A methionine, flexible and nonpolar, sits at one end of a strip of leucine, isoleucine and valine side chains on the target, an H-NS histone family protein from Rhodobacterales. The binder is a 77-residue miniprotein with two helices. All structures and effects on binding described here are a prediction model's presumably reasonable guesses, not measurements.

Target sequence: MSQPNLDTMSLAELQDLQKKIAVAIHTFEQRRIAEARAKLEATARELGVSLEDIMGGSAKGKTKGRSGPTGAPKFRHPENPALTWTGRGRRPTWFIEVVEAGISEESMKV

Starting binder: PSPADMRRLYYAAIRYIELKIEYTLRAMIRTLRRIARSRSGRTRRALFRLYRRLRRRLRRDERQLRFVERLLERVSQ

Predicted structure:
């Protein structure tokens, strides 16, 4: 198995490798979190236990079928929490602008 | 559910929360580095807001972790 010789790589090649490594690490971290969440959800379902009961949920006063927003936001603007998006349909202009500023979509998830 | 079943559930929750905490800490460090390199006031303000949001998430996740750890301790006695 061959490995890159870091001492012979150009600065541009090293920077590209660094970016690729950063992406791979992020993908690996996201996969681990998703797998752990899936295991937790499956175990709770198997046992008939509510995740809110064991995670210390603080969502009280939630009214079923009463007035209030019908769509659940998936994303929230980091500068203005009133700006939200369900993740459905066309991306809002604010979402595009925040991504262009270099803020990750994952960090804006609610 | 049996005590063994509940321990299994709590371990799964702890693992999930620990991974979220690890990711959040790394994201906070990356955000601080981006703030240090930023030359735009608009970008810098957005990054500071992101950092504070991550810090609140970390504190929430830490509380959740302690809560589940207490549940595990009680079922293990």
């Amino acid at each position: 198995m061959s490995q890159p010789n870091l001492d012979t790589m150009s600065l541009a090649e090293l920077q590209d490798l660094q970016k690729k490594i950063a992406v791979a690490i992020h993908t690996f971290e996201q996969r681990r979190i998703a797998e752990a969440r899936a295991k937790l959800e499956a175990t709770a379902r198997e046992l008939g236990v509510s995740l809110e009961d064991i995670m210390g949920g603080s969502a009280k006063g939630k009214t079923k079928g009463r007035s209030g927003p019908t769509g659940a936001p998936k994303f929230r603007h980091p500068e203005n929490p009133a700006l939200t998006w369900t993740g459905r349909g066309r991306r809002p202009t604010w979402f595009i602008e925040v991504v262009e500023a270099g803020i990750s979509e994952e960090s804006m998830k609610v | 559910p049996s005590p063994a079943d509940m321990r299994r559930l709590y371990y799964a929750a702890i693992r999930y929360i620990e991974l979220k905490i690890e990711y959040t800490l790394r994201a906070m460090i990356r955000t601080l580095r981006r703030i240090a390199r930023s030359r735009s006031g608009r970008t810098r303000r957005a990054l500071f807001r992101l950092y504070r949001r991550l810090r609140r998430r970390l504190r929430r996740d830490e509380r959740q972790l302690r809560f589940v750890e207490r549940l595990l301790e009680r079922v293990s006695q």

The binder's first helix lies along the strip. Its Leu9 nestles among target Thr43, Ala44, Leu47, Val49 and Ile54, and its Tyr16 spans target Ile33, Ala36, Arg37, Leu40 and that methionine, Met55. From the second helix, Gln64, Phe67 and Leu71 cover target Ile54 and Met55. Each round makes substitutions in the parent, the best binder up to that point.

Round 1 makes R42Y, and the binder likely ranks alongside the parent. Neither arginine nor tyrosine at this second-helix position keeps a hold on the target, which may explain the indifference, although the binder settles differently. The parent stays.

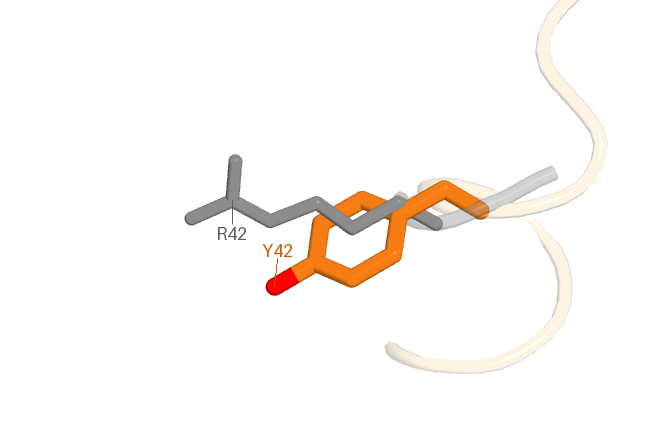
R42Y is shown with the old side chain gray and the new one orange, while target residues, otherwise blue, are too distant to appear. Throughout, dashed lines are the polar contacts of just the one model drawn; a bond that most other predictions lack is treated as absent in the text.

Round 2, Y16L/K20H/R26E/R49L, is likely very detrimental to binding relative to the parent. The variant cannot be placed reliably on the target, so its contacts are unknown. It gives up the broad ring of binder Tyr16, with its hydrogen bond to target Arg37, and reverses the charge of binder Arg26, the salt-bridge partner of target Glu29. Either could be costly.

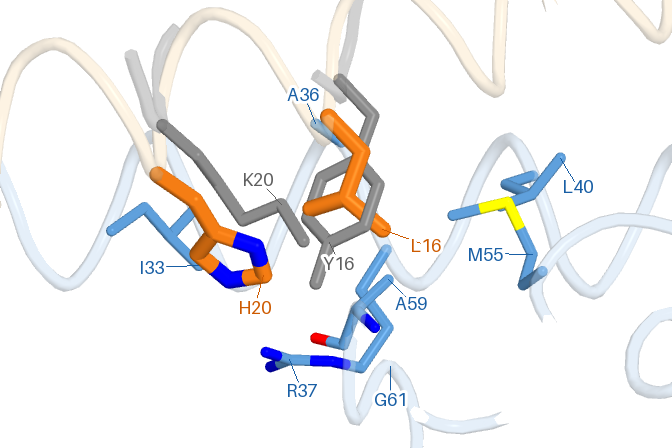
Y16L and K20H appear with target Ile33, Ala36, Arg37, Leu40 and Met55.

In round 3, L9Y/A12N/R15E/R49H leaves predicted affinity diminished versus the parent. Binder Asn12 adds a hydrogen bond to target Thr43, and binder Glu15 trades repulsion near target Arg32 for a salt bridge with Lys39. Yet the binder moves, with bulky Tyr9 in the leucine's place, and its Tyr10 and Leu71 leave target Ile54. Lost nonpolar contact may outweigh the new polar pairs.

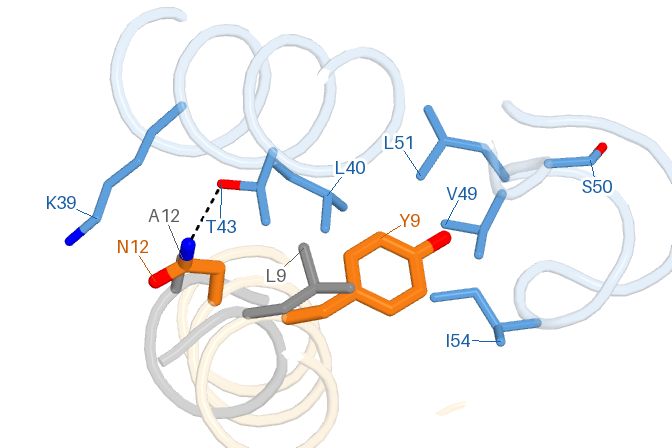
L9Y and A12N appear with target Lys39, Leu40, Thr43, Val49 and Ile54.

Round 4 tries F67R alone, which according to the prediction makes the binder better at holding the target. Like the phenylalanine, arginine lies against target Ile54, Met55 and Gly56, but it also hydrogen-bonds to the backbone of Asp53 and Ile54. Carbonyls near the end of a helix often lack partners, so a long, positive donor plausibly suits this spot. The variant becomes the parent.

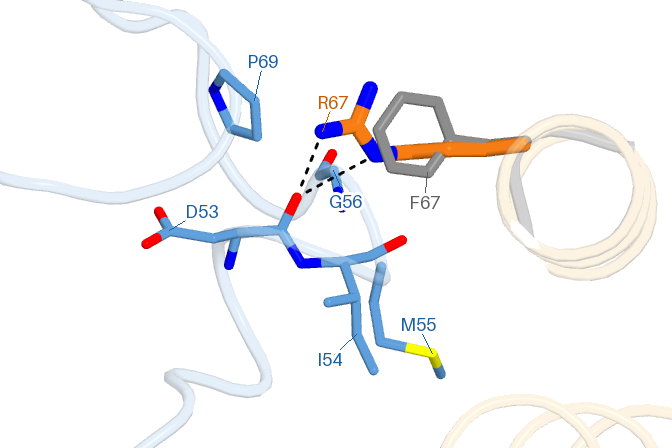
F67R is shown beside target Asp53, Ile54, Met55 and Gly56.

With I17T/F48R/R55E/D61N in round 5, the binder likely ranks far below the parent. Binder Ile17 rests on target Met55, whereas the smaller, more polar threonine only grazes it, and binder Tyr16 loses the methionine too. The other three positions make no lasting target contact. Uncovering Met55 is a reasonable explanation, though effects on the binder's own fold may contribute.

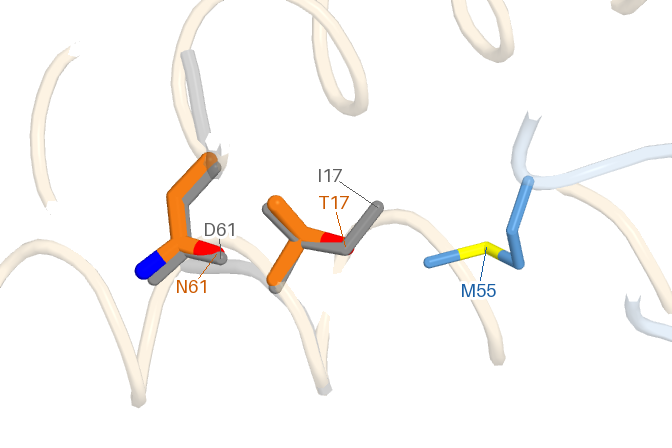
I17T and D61N are shown with target Met55.

Round 6, R8Y/I17M/Y23H/L71A, is likely to harm binding greatly. Binder Tyr8 swaps a salt bridge with target Glu46 for a hydrogen bond to Lys39, and binder Ala71 falls short of target Ile54. The binder's Met17 still meets target Met55, and its His23 bonds to target Glu29 and Gln30. As the complex rearranges, binder Arg67 loses its backbone bonds. No single substitution can be blamed.

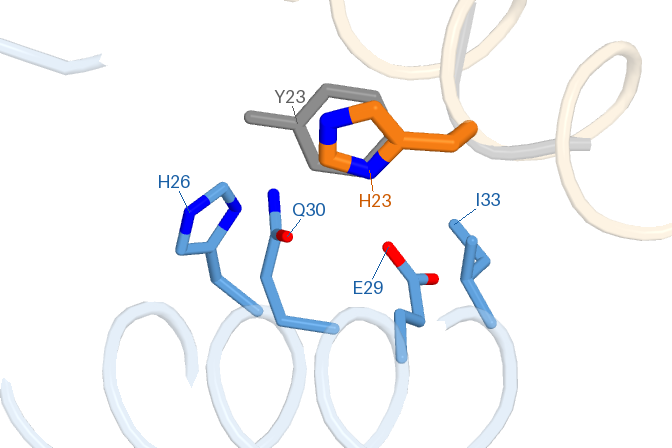
Y23H appears among target His26, Glu29, Gln30 and Ile33.

In round 7, A12L/Y23H/R34Q/R60Q improves predicted affinity over the parent. Binder Ala12 touches only target Leu40, while leucine also reaches Lys39 and Thr43, plausibly burying more of the strip. Binder His23 hydrogen-bonds to target Glu29 and Gln30 in place of the tyrosine's bond to His26. In the adjusted pose, the binder's Gln34 finds the backbone of target Ala101 and its Gln60 brushes target Ser58. All four substitutions are carried forward.

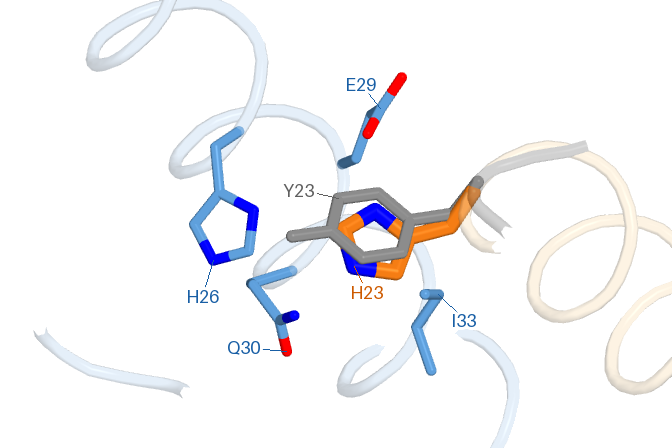
Y23H is drawn with target His26, Glu29, Gln30 and Ile33.

Round 8 brings A27Q/R30N/Q64A, predicted to strengthen the binder's hold. Binder Gln27 reaches Ala82 in a target loop, which alanine does not, and binder Asn30 skims target Glu79 and Asn80. The binder's smaller Ala64 stays on target Met55, now joined by its Ala13, while its Lys20 and Gln60 gain hydrogen bonds to target Ser58. The benefit may come from a closer overall fit. This variant is the new parent.

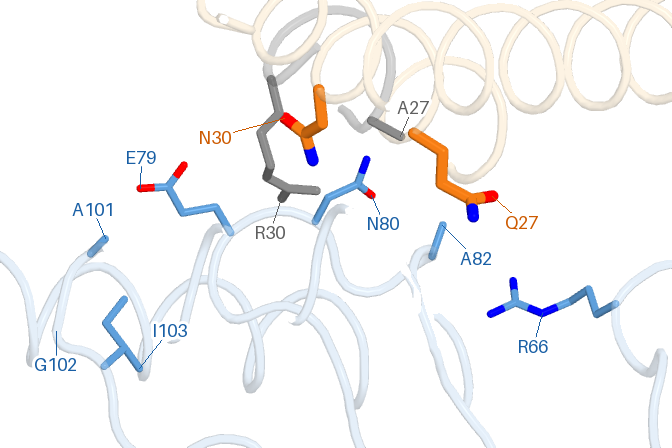
R30N and A27Q appear with target Glu79, Asn80, Ala82 and Ile103.

With P1Y/L19V/L50Q in round 9, the binder likely ranks far below the parent. Binder Tyr1 adds a bond to the backbone of target Leu47, and binder Val19 touches target Arg32 and Ile33. However, polar Gln50 abandons the leucine's contact with target Leu83, and binder Gln27 leaves target Ala82. Release of that loop may account for the decline.

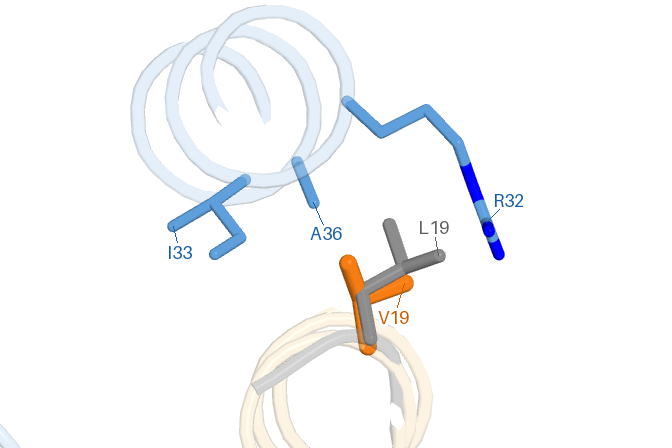
L19V is shown with target Arg32, Ile33 and Ala36.

Round 10, the reversion Q60R, is likely neutral for binding. A backbone hydrogen bond between binder Gln60 and target Ser58 gives way to arginine lying against Gly57 and Ser58. The exchange seems even, suggesting that R60Q contributes little to the gain in round 7. The parent keeps glutamine.

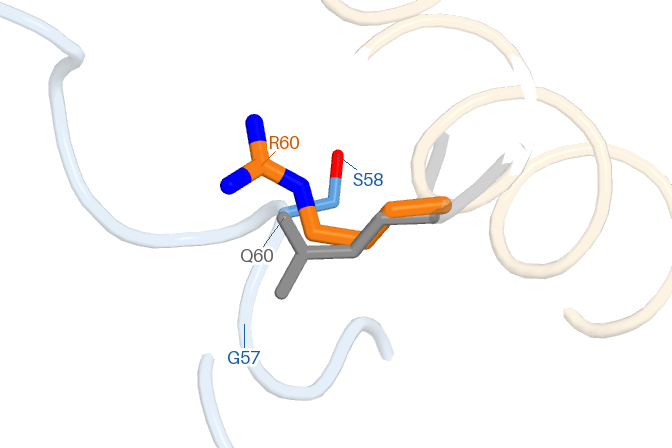
Q60R is shown beside target Gly57 and Ser58.

In round 11, Y16D/N30D/Q34R sharply diminishes predicted affinity, and no trustworthy arrangement of the complex emerges. In the parent, Asn30 and Gln34 only skim the target, whereas Tyr16 covers the middle of the strip. A short, charged aspartate is a poor replacement for that ring. Its loss is the likeliest cause, as in round 2, though neither round isolates it.

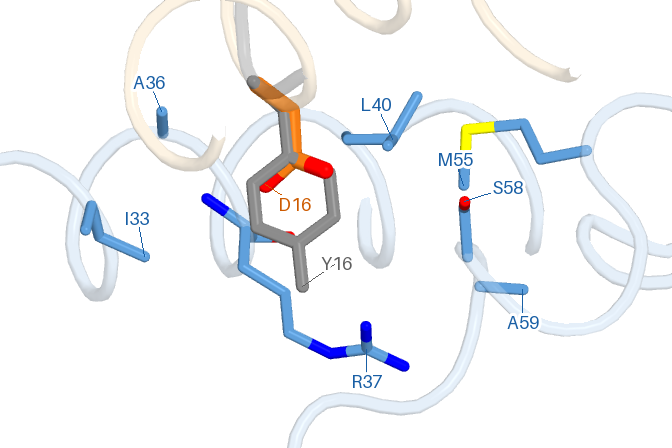
Y16D is overlaid on the parent's pose with target Ile33, Ala36, Arg37, Leu40 and Met55.

Round 12 makes R67K, predicted to leave the binder no better or worse at holding the target. Lysine keeps the bond to the backbone of target Asp53 and leans on Ile54 instead of bonding to it. A long, positive side chain apparently suffices. Arginine remains in the parent.

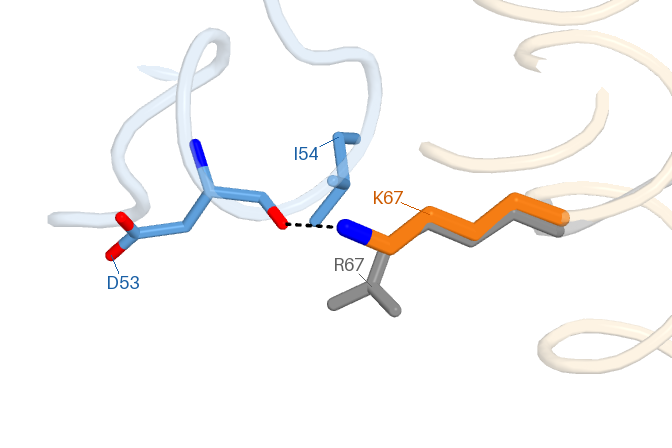
R67K appears with target Asp53 and Ile54.

With H23Y in round 13, the binder likely ranks alongside the parent. Tyrosine forgoes the histidine's hydrogen bonds to target Glu29 and Gln30 but lies against both, along with His26 and Ile33. Either ring seems to serve, and histidine stays. Taken with round 10, this points to A12L or R34Q behind the gain in round 7, although the reversions are made in a later parent.

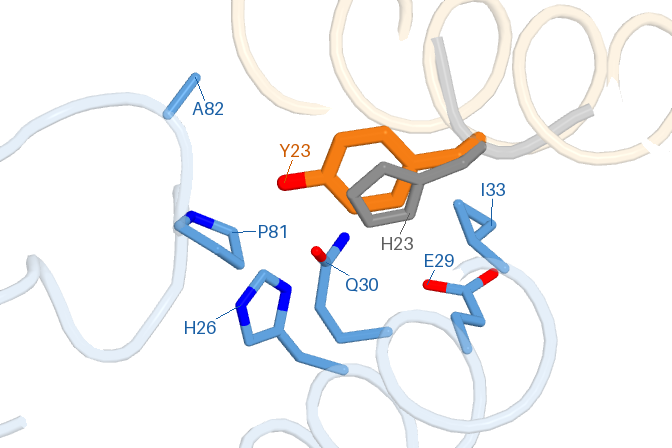
H23Y is shown among target His26, Glu29, Gln30 and Ile33.

Round 14, R37K/Q60N/R67N/V68K, is likely detrimental to binding. Binder Lys37 preserves a salt bridge with target Glu79, and binder Lys68 gains a bond to the backbone of target Met55. But the binder's Asn60 lets go of target Ser58, and its Asn67 of target Asp53 and Ile54. The asparagines may simply be too short. Binder Ala13 also slips off the methionine.

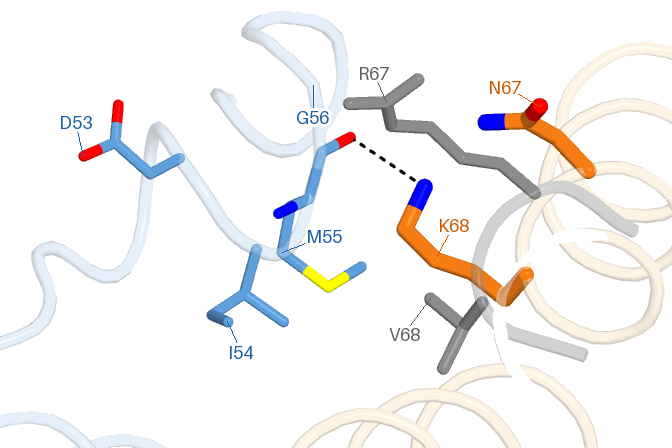
V68K and R67N appear with target Asp53, Ile54, Met55 and Gly56.

In round 15, R8H/L19Y/E22K/R26I leaves predicted affinity far below the parent's. The binder's Arg8 and Arg26 form salt bridges with target Glu46 and Glu29, and their replacements make only glancing contact. Binder Tyr19 adds contact with target Ala36. Binder Lys22 pairs with target Glu29 but also approaches positive Arg32, so it is probably poor compensation for the lost bridges.

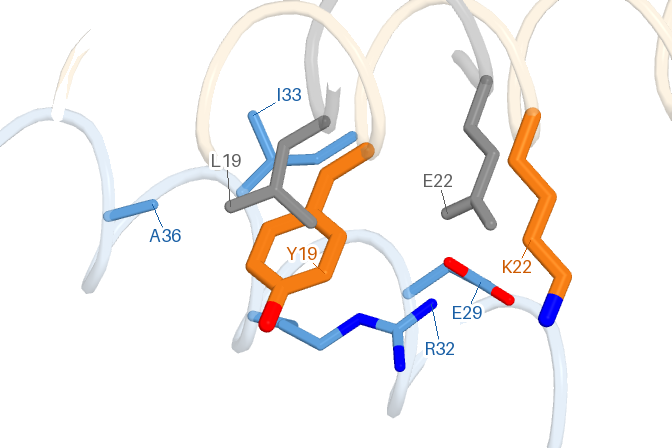
L19Y and E22K are drawn with target Glu29, Arg32, Ile33 and Ala36.

Round 16 tries H23F/R26N/L71R, and the predicted hold on the target is about unchanged. Binder Phe23 covers the histidine's patch without hydrogen bonds, and binder Asn26 replaces the salt bridge to target Glu29 with a hydrogen bond. Binder Arg71 exchanges nonpolar contact for bonds to the backbone of target Ile54 and Gly56. These may offset the losses, which include binder Arg8's salt bridge. The parent is retained.

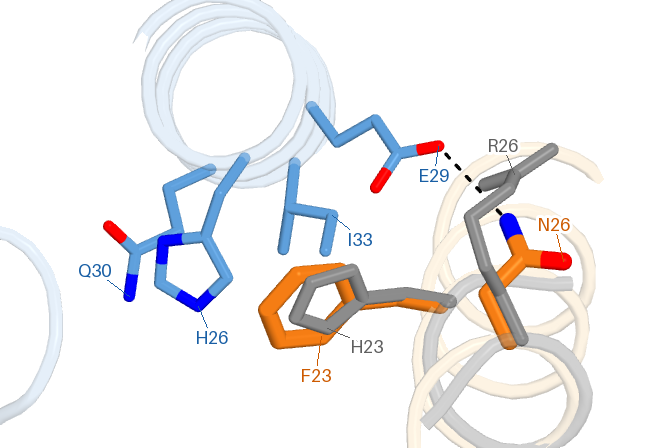
H23F and R26N appear with target His26, Glu29, Gln30 and Ile33.

With L9F in round 17, the binder likely ranks below the parent. The ring reaches target Leu40 and Leu51 but leaves Leu47. Elsewhere, binder Ala13 and Ala64 part from target Met55, and binder Leu71 from target Ile54. The larger side chain seems to prop the surfaces apart, as tyrosine may do in round 3.

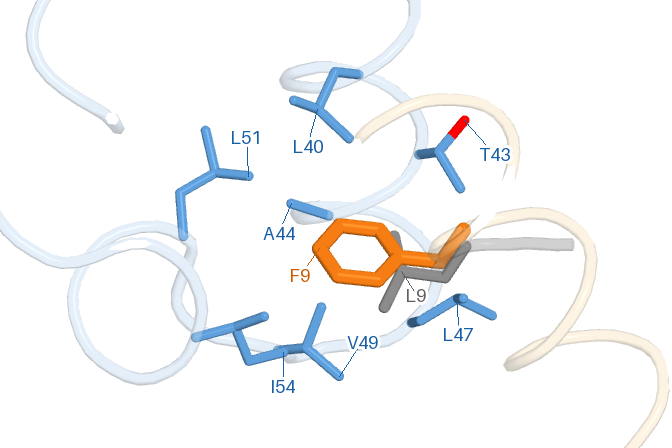
L9F is shown among target Leu40, Thr43, Ala44, Leu47, Val49, Leu51 and Ile54.

Round 18, M6F/R26E/R67N, is likely unfavorable for binding relative to the parent. Binder Phe6 keeps the contact with target Val49, but binder Glu26 confronts target Glu29 with a like charge. Binder Asn67 bonds to the backbone of target Ile54 and no longer to Asp53. Repulsion and the loss of a long, positive donor could both contribute.

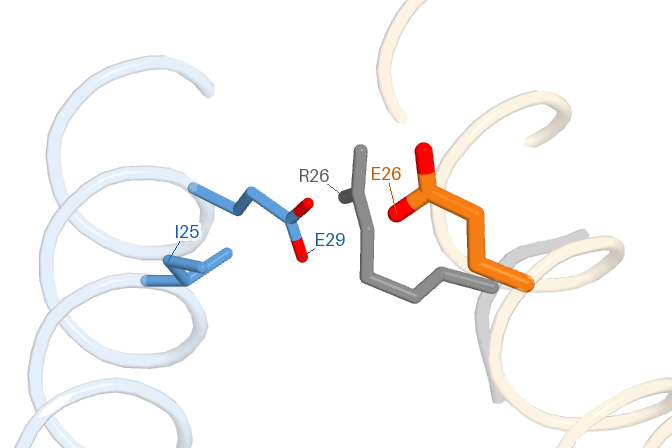
R26E is shown with target Ile25 and Glu29.

In round 19, L9T/T31Y/T43M/L71M greatly diminishes predicted affinity. Binder Thr9 hardly reaches the pocket that leucine fills. The binder's Tyr31 and Met43 lose the threonines' hydrogen bonds to target Asn80 and Glu97, while its Met71 stays on target Ile54. An underfilled pocket is a plausible cause, though it cannot be separated from the polar losses.

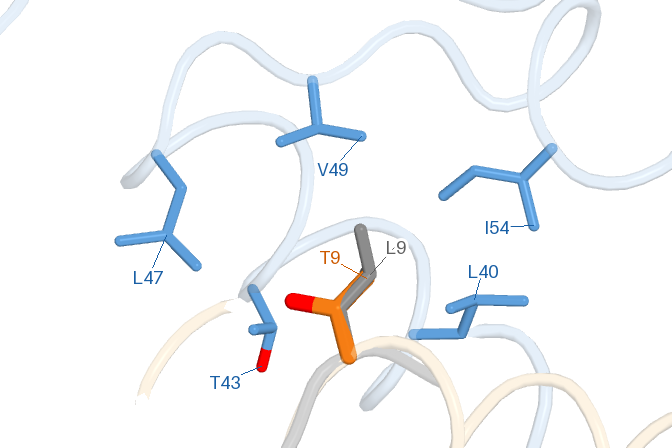
L9T appears with target Leu40, Thr43, Leu47, Val49 and Ile54.

The best design is the parent established in round 8, carrying A12L/Y23H/A27Q/R30N/R34Q/R60Q/Q64A/F67R. It is predicted to bind far better than the starting design, and its interface is modelled with confidence.

Final binder: PSPADMRRLYYLAIRYIELKIEHTLRQMINTLRQIARSRSGRTRRALFRLYRRLRRRLRQDERALRRVERLLERVSQ

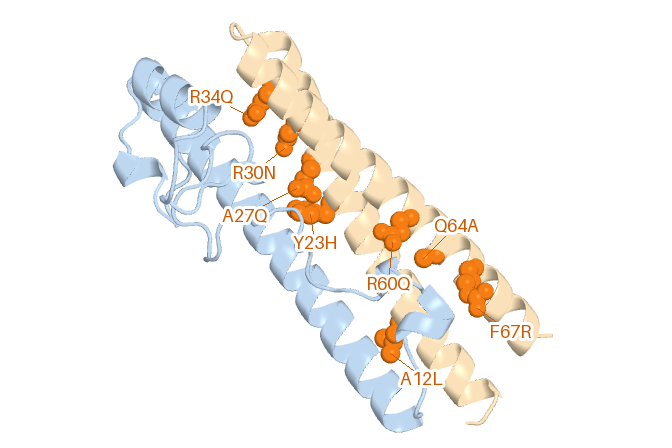
The whole final complex shows the target in pale blue, the binder in pale orange and the side chains that differ from the start as orange spheres.

The predictions favor a helix fitted closely to the target's nonpolar strip. Binder position 9 does best with leucine: phenylalanine alone lowers predicted affinity, and tyrosine and threonine appear only in losing combinations. Binder Tyr16 seems to anchor the middle, with Leu12 over target Leu40 and Ala13, Ile17 and Ala64 around target Met55, though this evidence comes from contacts and grouped substitutions. Binder position 23 accepts any of the rings tried, whether histidine, tyrosine or phenylalanine.

Around that core, the predictions favor arginine or lysine at binder position 67 to meet the target backbone near Asp53, and a positive or hydrogen-bonding side chain at binder position 26 to face target Glu29. Binder Gln27 and Leu50 appear useful against the target loop at Ala82 and Leu83. The changes to avoid are extra bulk at binder position 9, short polar side chains at positions 9, 16 and 17, an acid opposite target Glu29, and new polar contacts bought at the expense of the fit around target Ile54 and Met55.